Client: What is the target, and where does the binder sit?

Consultant: It is the regulatory protein RecX from a Bacteroidales bacterium. The site is a mostly helical surface with both greasy and charged side chains. All structures and binding outcomes here are computed predictions, not measurements.

Client: The target sequence is: MANTTAGERMLYEEFLEKARRFCAYRDRCKKETADRLSQLGANRDLTAKILDTLLQEGFLDEQRFARAYARGKFEHNHWGRTRIKQELAFRQIDENTIAEALFEIDENKYLEVLNDIAAKKLKSLKEPSDFTARGKTAEHCIRKGFEPDLVWRVINKL

The starting minibinder is: MSAEEVLNEFKDIAKEKFEKNGVKSSPVAFSYLRWFAMALEDYLETGDKKNLDEIIEILKEKSERNNDDLSIMAKYILEVYEKYQ

Co-folded model of the target and the binder:
Amino acid sequence: MANTTAGERMLYEEFLEKARRFCAYRDRCKKETADRLSQLGANRDLTAKILDTLLQEGFLDEQRFARAYARGKFEHNHWGRTRIKQELAFRQIDENTIAEALFEIDENKYLEVLNDIAAKKLKSLKEPSDFTARGKTAEHCIRKGFEPDLVWRVINKL
Amino acid sequence: MSAEEVLNEFKDIAKEKFEKNGVKSSPVAFSYLRWFAMALEDYLETGDKKNLDEIIEILKEKSERNNDDLSIMAKYILEVYEKYQ
């Protein structure tokens, strides 16, 4: 009984320190941190306690994570909002947090990036017709996560 | 029939087909329906079948490659096309 209580405190502190290091390396979400703790052998109850502590300490902050994720994927990978939303939803980030993160992407910059991607893709294609080249350009942009109506508005002006 | 009318009419049917097959649809799959609808509208307005023939060949290729939402959409479009020839 005494060894069980002391052992539980030692396990909690060991996993908590590992989780702090995991979160300090880069922003993490709750799901990713829970998955890492499970991978390390923490049970569900211990994981929940550790997540609560990390949130209280500020090592986990899902708003901070979502904003950094959205900014990084848009700026460096040129993902559109639909794809970023899907990936954040997969990570169990709530809808309001996702919406706030996506809102921080400047709309003028978003359109500028889409225009550049569409124009470059259209120019690169060797298709038998302009119609087919534009269709394949739309597919490319939609796969990157840009909204279909917006994609076609941009392509129609090229 | 306009491209918008084609898209709207077949969009709901395509959604039902995805649901019944347990396959999650995507904007990419529906972009092929829109692309077909535009080609069909062009053909009906001009009589020139070139763009329609091109998208049909692409859809035949897509229908044979995967068992995903894109292949299901391509097969559906091809079934519709054969019905109206």

How do they meet?

Consultant: Binder helix 2 lays W35, M38 and A39 against target F131, with helix 3 alongside. Each variant alters the template, meaning the best design so far.

Client: True or false: V28→I/Y32→D/R34→E would boost affinity.

Consultant: False; predicted affinity falls sharply, and no reliable pose remains. In the template, V28 rests on target E139, I142 and R143, Y32 hydrogen-bonds to E139, and R34 forms a salt bridge with target D149. The new acids would face acids, so repulsion is a plausible cause.

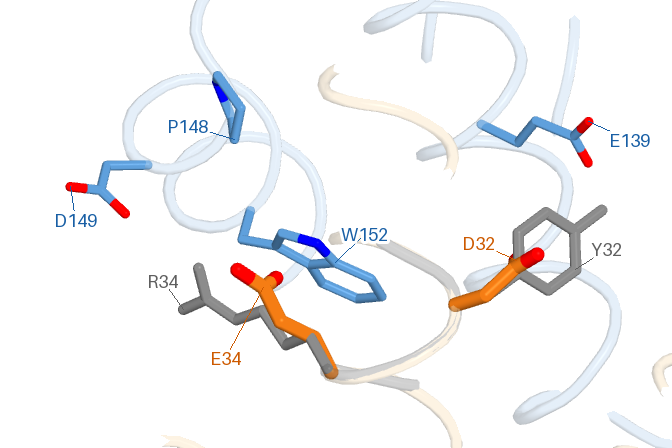
R34→E and Y32→D near target E139, D149 and W152, with old side chains gray, new ones orange and target residues blue. In every panel, a dashed line is a polar contact in that particular model; the discussion ignores those that don't recur across predictions.

Client: Evaluate the effect of P27→S/N51→D/E54→T.

Consultant: Predicted affinity decreases greatly, with no trustworthy pose. Binder P27 only grazes the target, but N51 leans on target F131, and E54 hydrogen-bonds to target S129 and T132. Threonine may be too short to keep those bonds.

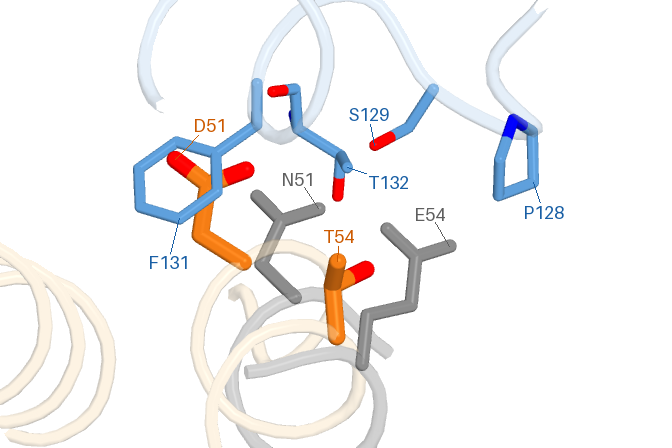
E54→T and N51→D near target S129, F131 and T132.

Client: Does M38→K/A39→G/I58→E bind less or more avidly than the template?

Consultant: Far less avidly, by prediction, and its placement is uncertain. Binder M38 lies against target F131 and W152, A39 touches F131, and I58 brushes target T132 and K136. Adding charges and removing a methyl group probably spoils this greasy contact.

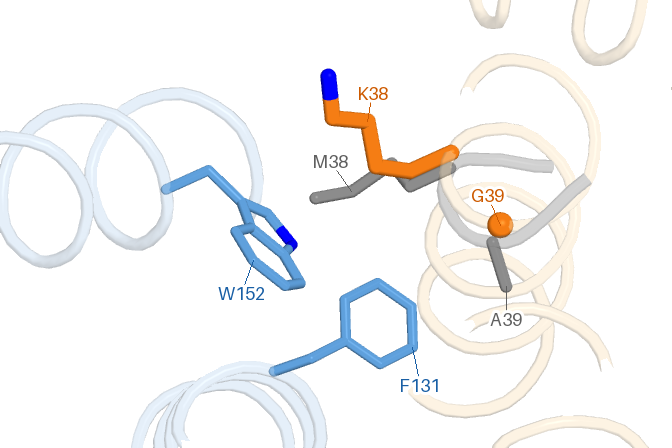
M38→K and A39→G beside target F131 and W152.

Client: Your verdict on P27→S/N51→F/E54→T: help, hindrance or neither?

Consultant: A major predicted hindrance, again without a dependable pose. Phenylalanine at binder 51 could in principle stack on target F131, yet it fares like aspartate. Both variants share P27→S/E54→T, so neither tests position 51 cleanly.

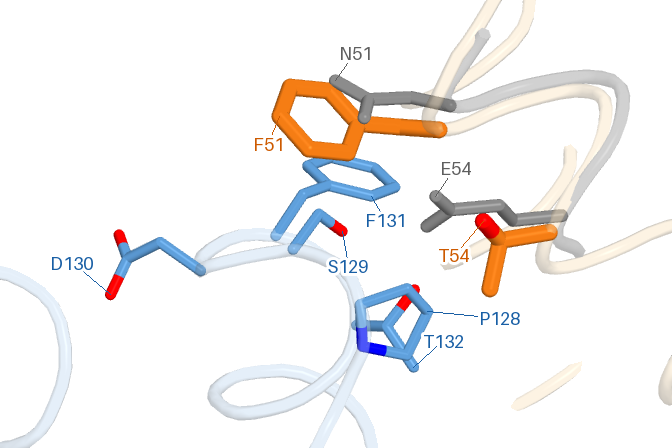
E54→T and N51→F near target S129, F131 and T132.

Client: Does P27→E/M38→I/A39→V bring about stronger binding?

Consultant: No, modelled binding weakens greatly and the pose becomes unreliable. Binder 38 and 39 stay hydrophobic, but beta-branched side chains suit helices less well and may fit poorly against target F131. The glutamate, replacing a proline that skims target I142 and P148, could also contribute.

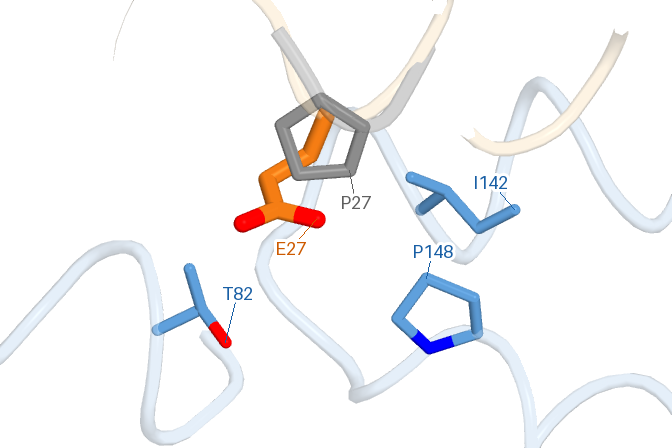
P27→E near target T82, I142 and P148.

Client: How does M38→F/E54→D/L70→V look?

Consultant: Poor; predicted binding deteriorates badly, leaving no credible pose. Binder L70 hardly reaches target R143, so the others are likelier causes. A rigid ring may not fit where methionine meets target F131 and W152, and aspartate keeps E54's charge but shortens its reach toward target S129 and T132.

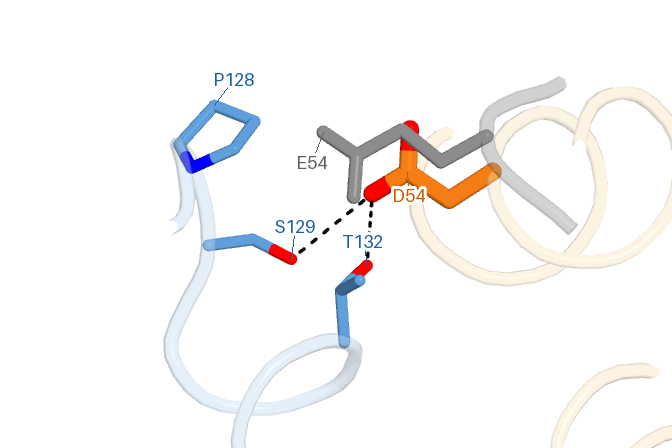
E54→D near target P128, S129 and T132.

Client: True or false: S31→G/R34→Q/V80→S would raise affinity.

Consultant: True, predicted affinity rises greatly, and this becomes the template. Binder Q34 gives up arginine's salt bridge but hydrogen-bonds to target D149 and W152, still lying against that ring. G31 now grazes W152, binder W35 gains contact with it, and binder F30 meets target P148. Smaller side chains may let the helix settle closer. S80 stays off the interface, and no substitution can be credited alone.

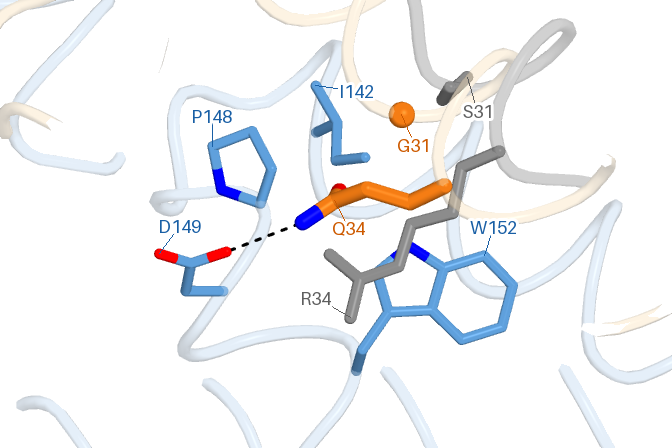
R34→Q and S31→G near target I142, P148, D149 and W152.

Client: Evaluate F30→Y/D42→E/I72→E.

Consultant: Predicted affinity increases, so all three are carried forward. Binder Y30 rests on target P148 as phenylalanine did, while E42 and E72 make no lasting contact. Elsewhere, the backbone of binder G31 gains a hydrogen bond to target W152, V28 meets target E139, and E54 meets target F131. The fit seems to tighten, though the substituted residues' own contacts don't show why.

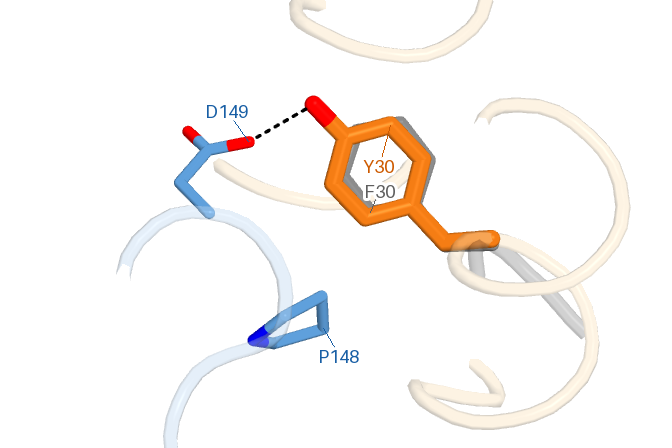
F30→Y beside target P148 and D149.

Client: Is V23→I/P27→E/A39→E a less or more avid binder?

Consultant: Much less avid in the prediction, with no convincing pose. In the template, binder V23 has no steady contact, P27 sits on target P148, and A39 on target F131. A charge against that phenyl ring looks costly, although P27→E also featured in an earlier loss.

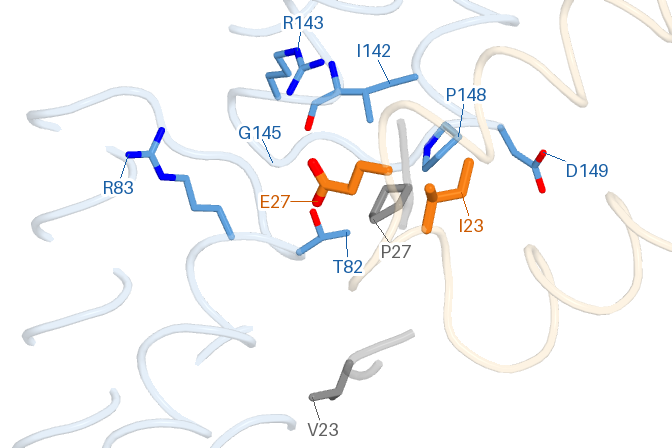
P27→E and V23→I near target T82, R83, I142 and P148.

Client: Is K24→V/L44→A/N67→D a help, a hindrance or neither?

Consultant: Neither, really; predicted binding is about level, and the template stays. None of these positions holds a steady target contact before or after. Binder V28 loses its contact with target E139 at no evident cost.

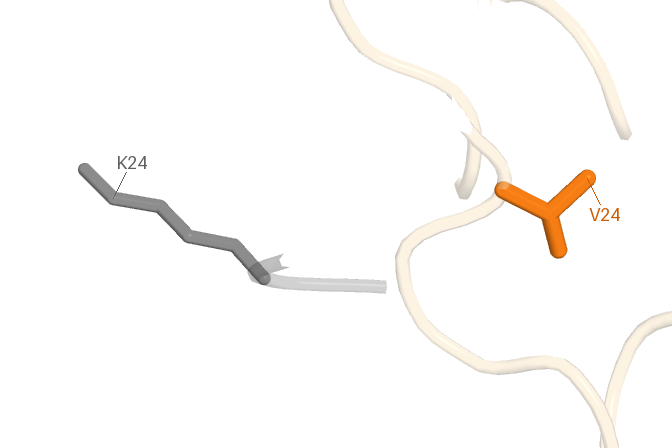
K24→V, with no target residue close enough to draw.

Client: Does Y30→R/M38→L/I55→W strengthen binding?

Consultant: No, it is expected to weaken severely, and no pose is reliable. The template sets Y30 on target P148, M38 on target W152 and I55 on target F131. Arginine removes a ring that suits proline, leucine changes the shape, and tryptophan may crowd F131; any could be responsible.

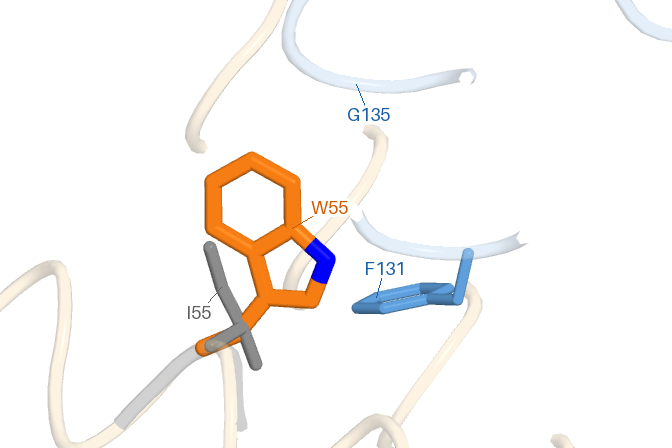
I55→W beside target F131 and G135.

Client: How does V23→W/P27→M/M38→D look?

Consultant: Poor; computed binding deteriorates greatly. Binder W23 newly reaches target R83 and Q86, and M27 keeps proline's contact with target P148. But D38 loses methionine's contact with target W152, and binder G31's backbone bond to that residue disappears. I infer that the new contacts cannot repay losses at W152.

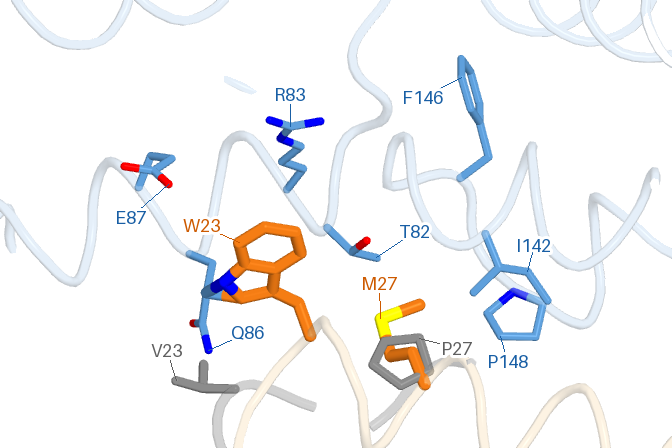
P27→M and V23→W near target T82, R83, Q86 and P148.

Client: True or false: V23→T/K24→V/P27→D would boost affinity.

Consultant: True, predicted affinity goes up, giving a new template. Binder 23 and 24 previously had no steady contact. Now T23 touches target Q86, while V24 nestles against target T82, R83 and R143 and bonds to Q86 through its backbone. D27 keeps the contact with target P148 and adds a hydrogen bond to T82, though binder V28 leaves target E139. K24→V made no contact earlier, so it probably depends on its new neighbors.

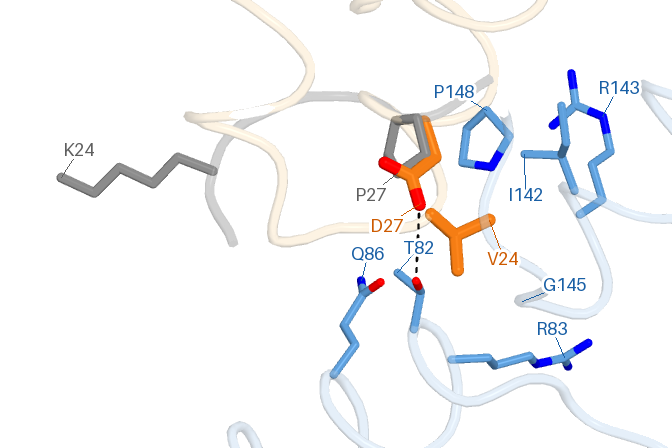
K24→V and P27→D near target T82, R83, Q86, R143 and P148.

Client: Evaluate G31→A/M38→G/A39→M.

Consultant: Predicted affinity decreases. Binder A31 touches target W152 but lacks glycine's backbone hydrogen bond, G38 loses methionine's contact with that ring, and W35 leaves target T132. M39 still meets target F131. Binder V28 regains target E139 and K62 forms a salt bridge with it, apparently too little compensation.

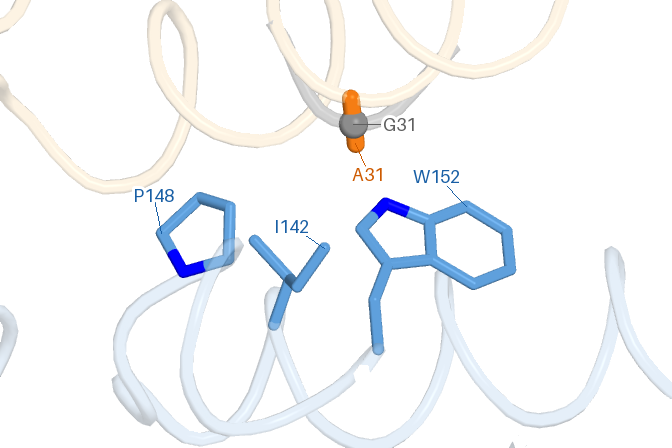
G31→A near target I142, P148 and W152.

Client: Does S26→G/E64→K/M73→V bind less or more avidly?

Consultant: About equally avidly, as modelled, so the template stands. None of these positions has a lasting target contact in either design, which probably explains the tolerance.

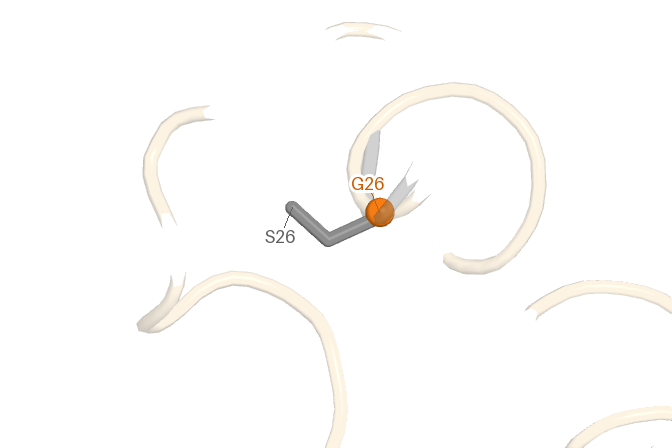
S26→G, with no target residue near enough to show.

Client: Which design is best overall?

Consultant: The one combining S31→G/R34→Q/V80→S, F30→Y/D42→E/I72→E and V23→T/K24→V/P27→D. It is predicted to bind far better than the start, with a confidently modelled interface.

Its sequence is: MSAEEVLNEFKDIAKEKFEKNGTVSSDVAYGYLQWFAMALEEYLETGDKKNLDEIIEILKEKSERNNDDLSEMAKYILESYEKYQ

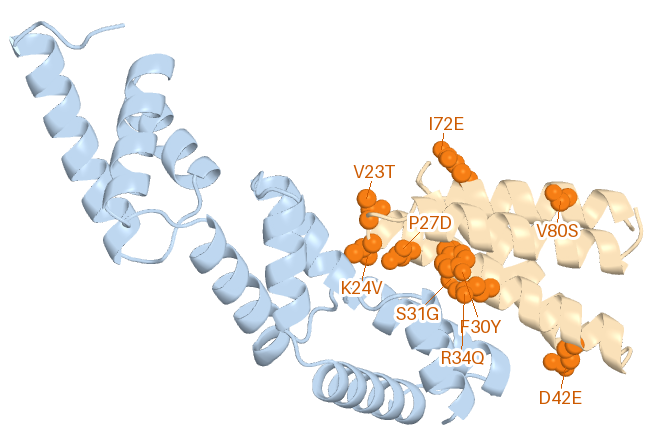
The final complex, target pale blue and binder pale orange, with side chains that differ from the start as orange spheres.

Client: What does this target want from a binder?

Consultant: The predictions favor hydrophobic cover for target F131 and W152, from binder W35, M38, A39 and I55. Beside W152 they favor tiny G31 for a backbone hydrogen bond, neutral polar Q34 to reach target D149, and a ring at 30 against target P148. Binder Y32 bonds to target E139, and long, acidic E54 to target S129 and T132. Compact T23, V24 and D27 extend the interface toward target T82, R83 and Q86.

They argue against acids facing target E139 and D149, charge or extra bulk against F131, and shortening binder E54. Every variant replacing binder M38 or A39 is predicted to bind worse. Since substitutions always come in groups, these preferences for single positions remain inferences.